Mutating an antibody Fv against a bacterial DNA-binding protein

The target was a bacterial DNA-binding protein: MSKRSAALDTMPPSVLANLRALGEDLAIARKRRREPLRSWAQRIGVSEPTLIRMEKGDPSVSMGVYATALWMMGRAQVLAEIAAPEHDRGALEDAIRAAKSRSVRKRPPLYQLPSPTNGTSDVDT

The starting Fv, with its heavy chain (HC) and light chain (LC) each numbered sequentially, was: VH: QVQLVQSGAEVKKPGASVKVSCKAFGYTFTDYDIHWVRQAPGQGLEWVGWIHPFNGVTNYAQKFQGRVTMTRDTSISTAYMELSRLRSDDTAVYYCARDINAEGFFDIWGQGTMVTVSS VL: DIQMTQSPSSVSASVGDRVTIACRASESVYDDLNWYQQRPGKAPQLLIYAASKLQSGVPSRFSGSGSGTDFTLTINSLQPEDFATYYCQQSSETPYTFGGGTKLEIK

Structure prediction before any mutation:
């Protein structure tokens, strides 16, 4: 086998294990439908060797190929939600905390509750 | 509402061709396969083939290979089935039907298009 | 090709009766067996998929059972609207094939 990218050579073992599990489940989905490799590969738009590699969880197979296979089984919508900010609770809580500390920079004119229309330019990623 | 609407009835002579259309409403046309199934008068159902509308890949029953062509126009959410070199035993109602997730069962059917082949 | 054999070809029954319709595949189709109802002059409508799963909107008096080669559609307590033709269909491999149909008629 020729050289692989540096990311492939340093991939964490747990990532490889999860890709393997995903590939196995994609194979089960095809086999449950009794679709031959040739037919299923044609639907996805890949070669049979590429399909075989994906079903083994090969990390060199593009994300687009995995996404298309998930689409074939009606699961592509999950990709749009996997990394949604509401699923990243730690980053959201840190952003909320940072926004609260910045909102006290101005002298309060009177005792008042925070306004939702206050256009303070407190920025934090 | 989700529905498939087909073109009107056709009368053809033997040896001619017919092209039946199937327009999808209420869902993303390119997400799901379209199958064609026919029914001769007083008879059962016969699967003709499918088209995957996103990339146009097709699969035809061997009986129709060489005489059937399935196409689509994604800009108007419409699938087509063309049957050539018509014979009298091609007289049937032709249905389009939606298959979700490549499962092979048909949850939404068009109303059918009667094709009559007579001399 | 997988042949699907339905029996009986017709059934005469009364409102309220329980009816069973059999479908046999020439080789195992696993649970890839689907049932459709067709009223005269209308397109077929899906009733049951994956041998036993009820399609949304189909009354619970319809049920499916079986696996492998032998399958049954059961209609409990027939209603006037149930008098139609019923088809089984295998989706295990192409060409997808249908049974010959069972016409359910009012007695």

All structures and outcomes were computed rather than measured, so a change in binding means a change in how a structure prediction model scored the interface.

The first mutant, LC Y30F/Y96G, ranked lower than the starting design. LC Y30 in CDR-L1 had rested against target R34, while LC Y96 in CDR-L3 had no consistent target contact. The mutations removed a hydroxyl from one and the whole side chain from the other. The model could not place this mutant reliably, leaving the cause open, and the start remained the parent sequence.

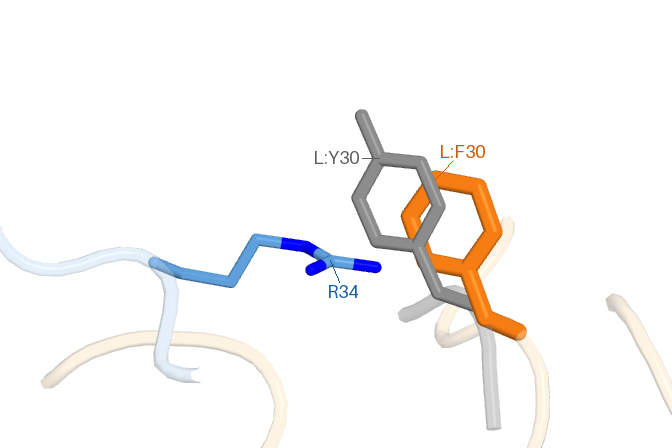
LC Y30F beside target R34, with the old side chain in gray, the new one in orange and the target in blue. Here and below, any dashes link polar atoms that lie close in one sampled model; a bond that most other predictions lack is treated as absent in the text.

HC N55Q with LC D in place of Y at position 30 (Y30D) was superior by the score. In a shifted pose, HC Q55 in CDR-H2 kept the hydrogen bond to the backbone of target R43 and also packed against that residue. LC D30 replaced the tyrosine's packing on target R34 with a salt bridge. Either the longer amide or the complementary charge could have helped, and both entered the parent sequence.

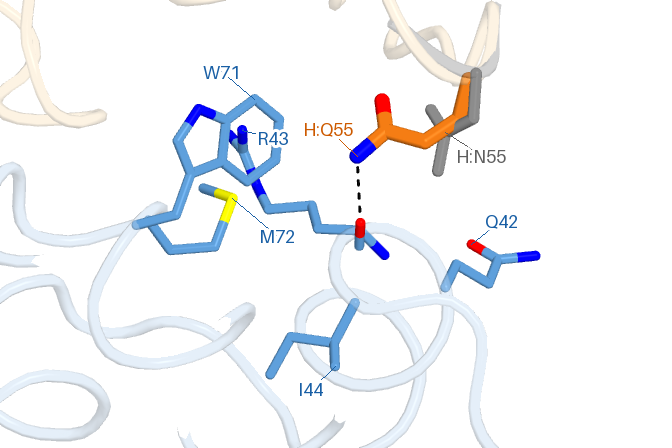
HC N55Q near target Q42, R43 and W71, with the old binder laid onto the new pose.

HC V57S/N101V/E103T/F105T ranked far lower than the parent sequence and was dropped. HC V57 had packed against target Q42. In CDR-H3, HC N101 had made a backbone hydrogen bond to target R33 and touched target M73, HC E103 had formed salt bridges with target R32 and R33, and HC F105 had no regular partner. Losing an acid between two arginines was plausibly costly, but four mutations and no dependable pose did not allow the blame to be assigned.

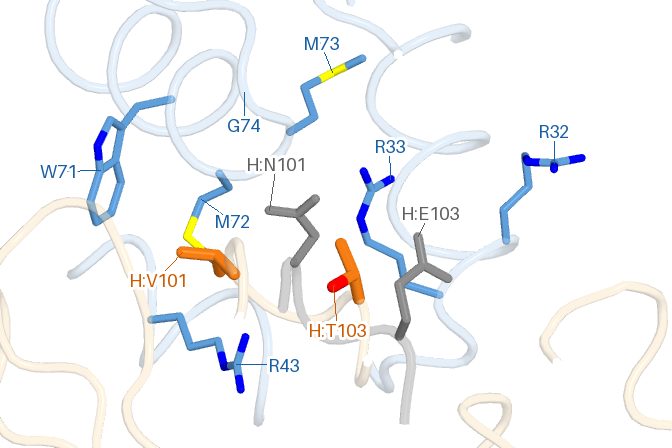
HC N101V/E103T with target residues including R32, R33 and M73.

The single mutation HC N101E was also far inferior by the score. Where the asparagine had met target R33 and M73, the glutamate gave no trustworthy complex to inspect. An added acid might have seemed suited to so many arginines, but this position apparently depended on the asparagine's size, neutrality or influence on the loop.

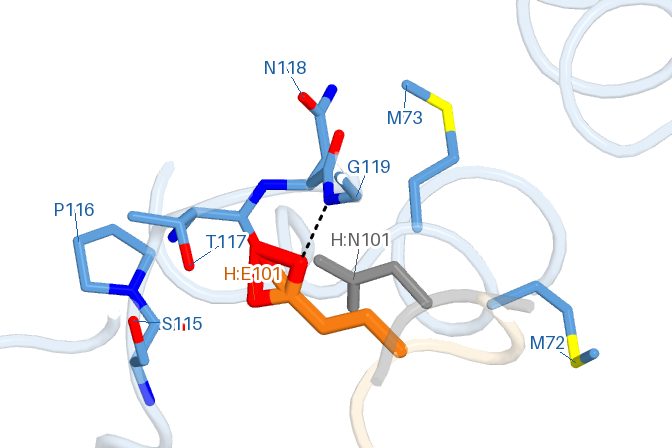
HC N101E with target M72, M73 and S115 through G119.

HC Q55T ranked about level with the parent sequence. The threonine still packed against target R43 but lost the hydrogen bond to its backbone, and as the pose moved, HC H52 came against the same arginine. The new packing may have offset the loss, or that bond may have mattered little. HC Q55 was retained.

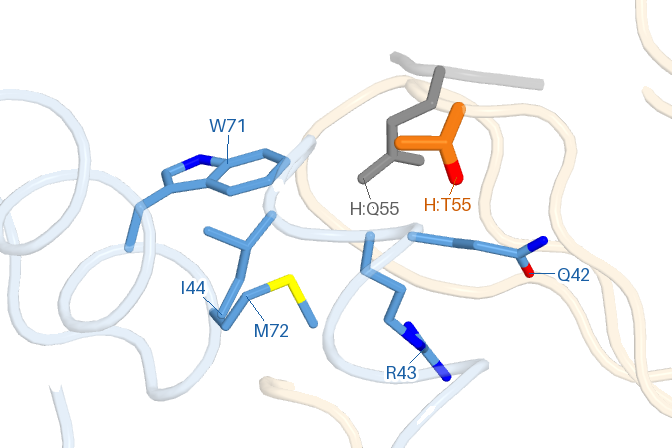
HC Q55T near target Q42, R43 and I44.

With HC A102I, the design ranked higher. The alanine in CDR-H3 had only grazed target R33, W40, R43 and M72, whereas the isoleucine packed against all four and made a backbone hydrogen bond to target R33. The larger hydrophobic side chain probably filled a space lined by tryptophan, methionine and the aliphatic parts of the arginines. The pose adjusted, with HC H52 gaining packing and a hydrogen bond to target R43 while HC Q55 lost its bond to that residue's backbone. This mutant became the parent sequence.

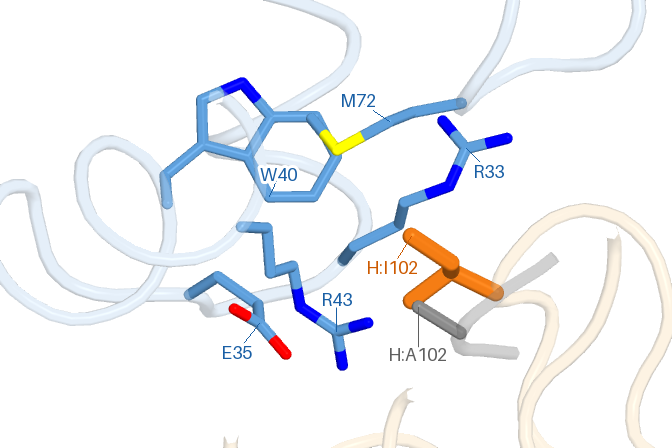
HC A102I among target R33, E35, W40, R43 and M72.

HC Y32E/I102M with LC D30E/Y49H was inferior by the score and was not kept. HC M102 still lay against target W40, R43 and M72 but lost both the packing and the hydrogen bond with target R33. In the altered pose, HC H52 and HC Q55 also lost their contacts with target R43. LC E30 preserved the salt bridge to target R34, and neither HC position 32 nor LC framework position 49 engaged the target steadily before or after. Flexible methionine may have fitted less well than branched isoleucine, though it was not tested alone.

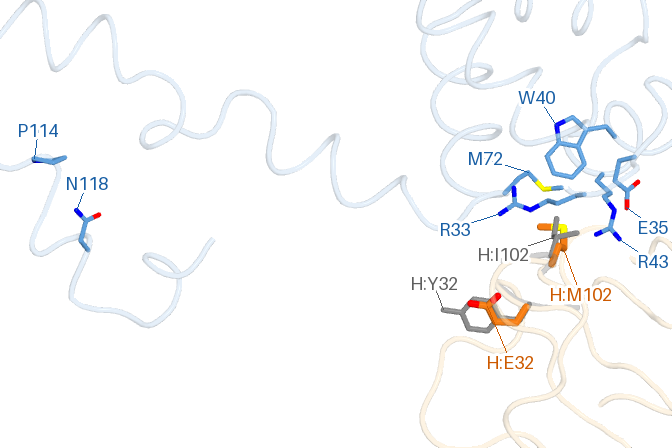
HC Y32E/I102M with target residues including R33, W40, R43 and M72.

HC Q55N/G104H with LC V29I/D30Y ranked higher than the parent sequence. HC H104 formed a hydrogen bond to target E35 where the glycine had made no lasting contact, and the restored HC N55 bonded to the backbone of target Q42 and R43. The restored LC Y30 packed against target R34, whose salt bridge passed to LC D32, while LC I29 had no steady target partner. The pose shifted, bringing HC I102 against target E35 and breaking the hydrogen bonds from HC H52 to target R43 and from LC S92 to target R34. Engaging target E35 was a plausible source of the gain, but no mutation was isolated. All four were carried forward.

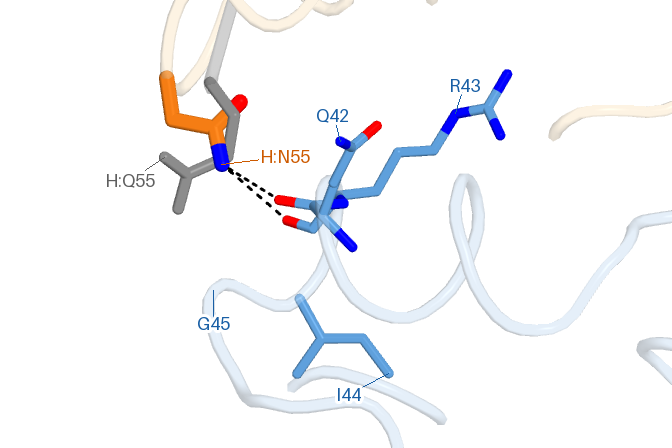
HC Q55N beside target Q42, R43, I44 and G45.

HC I102G ranked far lower. The isoleucine had packed against target R33, E35, W40, R43 and M72, but the glycine, in a changed pose, merely brushed the two arginines. Removing the side chain presumably emptied the pocket and may have loosened the loop, in keeping with the earlier gain from alanine to isoleucine.

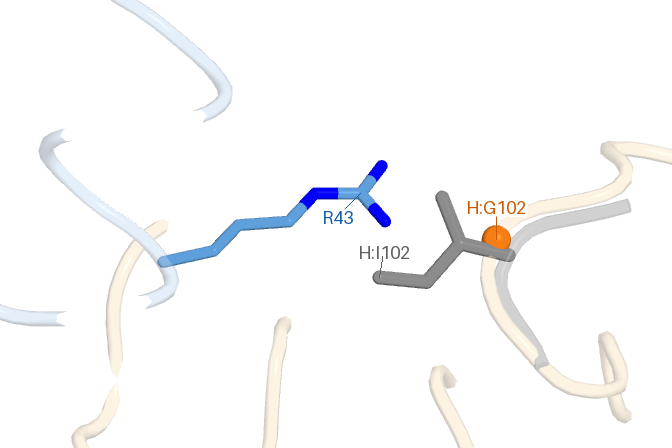
HC I102G and target R43, with the old binder laid onto the new pose.

HC H52F/N101M/I102G/H104K was far inferior to the parent sequence by the score. HC F52 added target M72 to the histidine's packing partners, target R43 and W71. HC M101 lay against target W71 and M72 instead of R33 and M73, and HC G102 again made only glancing contacts. HC K104 formed a salt bridge with target E35 and a hydrogen bond to the backbone of target R33, but put its positive charge near target R43. The glycine alone had been very costly and could account for this result, so the other three mutations were hard to judge.

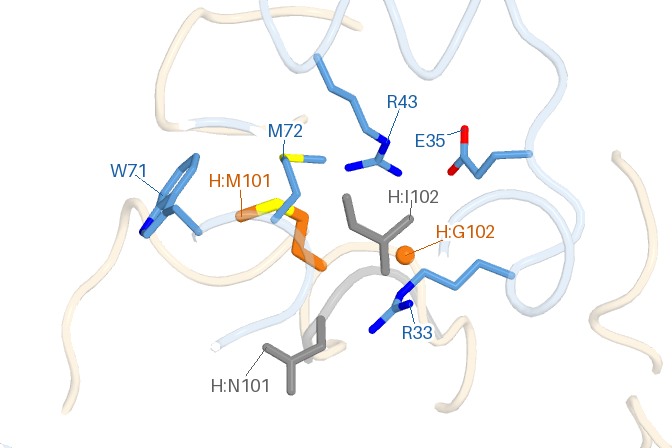
HC N101M/I102G near target R33, E35, R43, W71 and M72, with the old binder laid onto the new pose.

HC E103D with LC D32E ranked far lower, leaving the parent sequence in place. Both acids kept their salt bridges, HC D103 with target R32 and R33 and LC E32 with target R34. As the pose moved, HC I102 lost its packing on target E35, while hydrogen bonds returned from HC H52 to target R43 and from LC S92 to target R34. The reach of one or both acids may have mattered, but the contacts did not explain so large a drop.

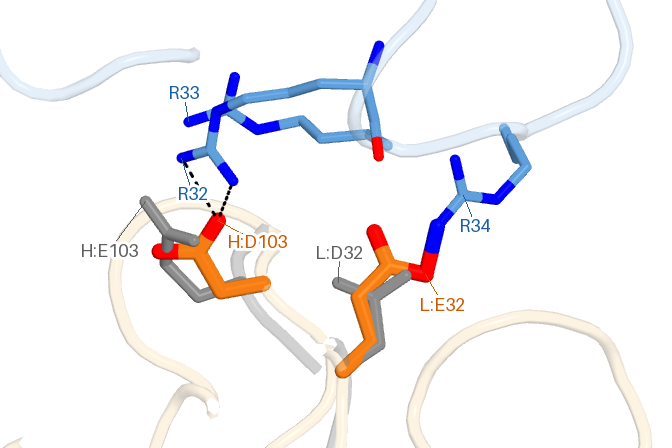
HC E103D and LC D32E with target R32, R33 and R34, the old binder laid onto the new pose.

By the score, HC V57Y was inferior. The tyrosine in CDR-H2 packed against target Q42 as the valine had, and HC H52 gained a hydrogen bond to target R43 in a shifted pose. The bulkier ring may have disturbed the overall fit, although the contacts showed no clear penalty.

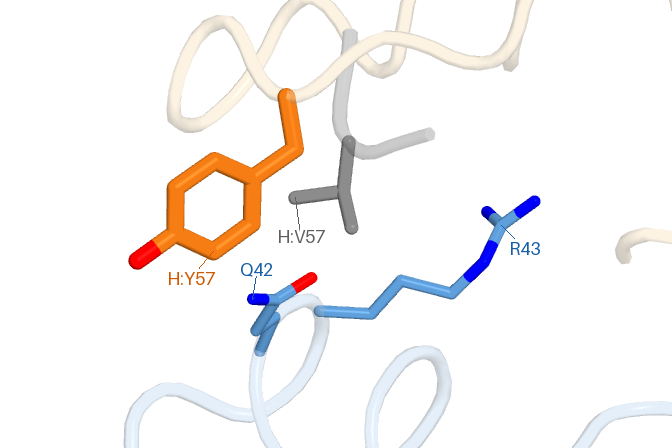
HC V57Y beside target Q42 and R43.

The mutant HC D33Y/I102V ranked far below the parent sequence. HC D33 in CDR-H1 had formed a salt bridge with target R43, which HC I102 also touched. The mutations removed that charge and shortened the hydrophobic side chain, so both could have undermined the same part of the interface. The predicted pose was too uncertain to confirm this.

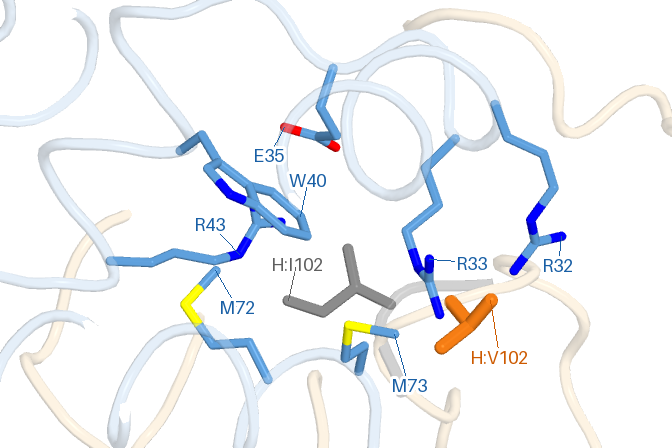
HC I102V among target residues including R33, W40, R43 and M72, with the mutant laid onto the earlier design's pose.

HC N101D was far inferior by the score. The asparagine's backbone hydrogen bond to target R33 and packing on target M73 gave way to a complex the model could not settle. Aspartate is nearly the same size as asparagine, so this result and HC N101E together suggested that the position was sensitive to negative charge or to loss of the amide's hydrogen bond donor.

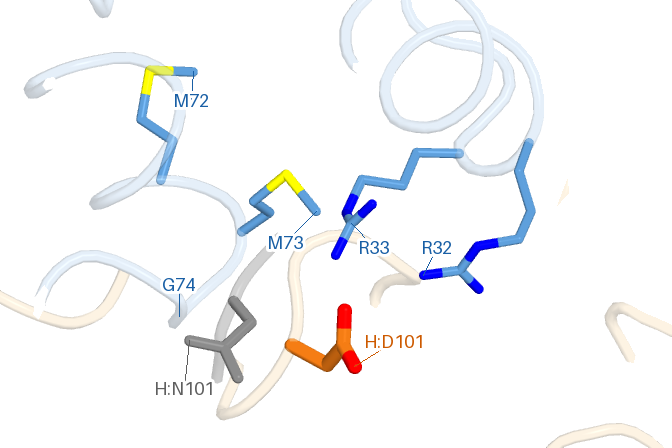
HC N101D near target R33, M73 and G74, with the mutant laid onto the earlier design's pose.

The best design overall was the one produced by HC Q55N/G104H with LC V29I/D30Y. Because two of those mutations were reversions, it differed from the start only by HC A102I/G104H and LC V29I. It ranked far higher than the start, and its interface was predicted with moderate confidence.

Its sequence was: VH: QVQLVQSGAEVKKPGASVKVSCKAFGYTFTDYDIHWVRQAPGQGLEWVGWIHPFNGVTNYAQKFQGRVTMTRDTSISTAYMELSRLRSDDTAVYYCARDINIEHFFDIWGQGTMVTVSS VL: DIQMTQSPSSVSASVGDRVTIACRASESIYDDLNWYQQRPGKAPQLLIYAASKLQSGVPSRFSGSGSGTDFTLTINSLQPEDFATYYCQQSSETPYTFGGGTKLEIK

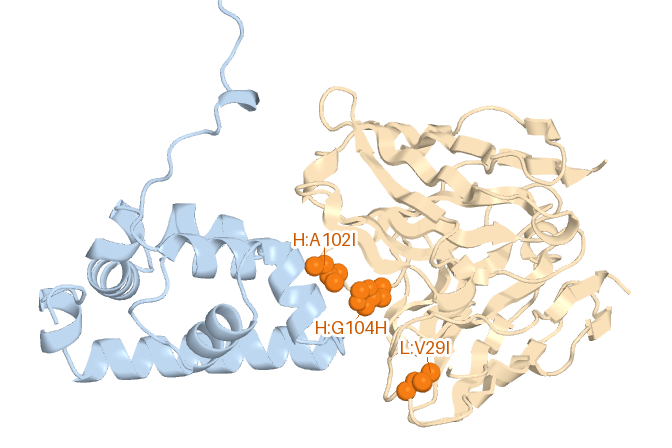
The whole final complex, with the target in pale blue, the binder in pale orange and the side chains of HC A102I/G104H and LC V29I as orange spheres.

The predictions favored a binder centered on CDR-H3. The clearest preferences were a branched hydrophobic isoleucine at HC 102, filling the space among target R33, E35, W40, R43 and M72, and a neutral asparagine at HC 101 beside target R33 and M73. Around these, the favored design paired acids with arginines, HC E103 with target R32 and R33, HC D33 with target R43 and LC D32 with target R34, and offered HC H104 as a hydrogen bond partner for target E35. Those four positions changed only in combinations, so their individual worth was less certain. The aromatic HC W50, H52 and F54 covered target R43 and W71, HC D31 bonded to target W71, and compact HC V57 met target Q42. There was more latitude at HC 55, where asparagine, glutamine and threonine all served, and at LC 30, where tyrosine or aspartate could engage target R34.

The predictions argued against a tiny side chain at HC 102, an acid at HC 101 and a bulky tyrosine at HC 57, and more tentatively against removing or resizing the acids at HC 33, HC 103 and LC 32. Even on this arginine-rich surface, they favored negative charge only at positions where it met an arginine directly.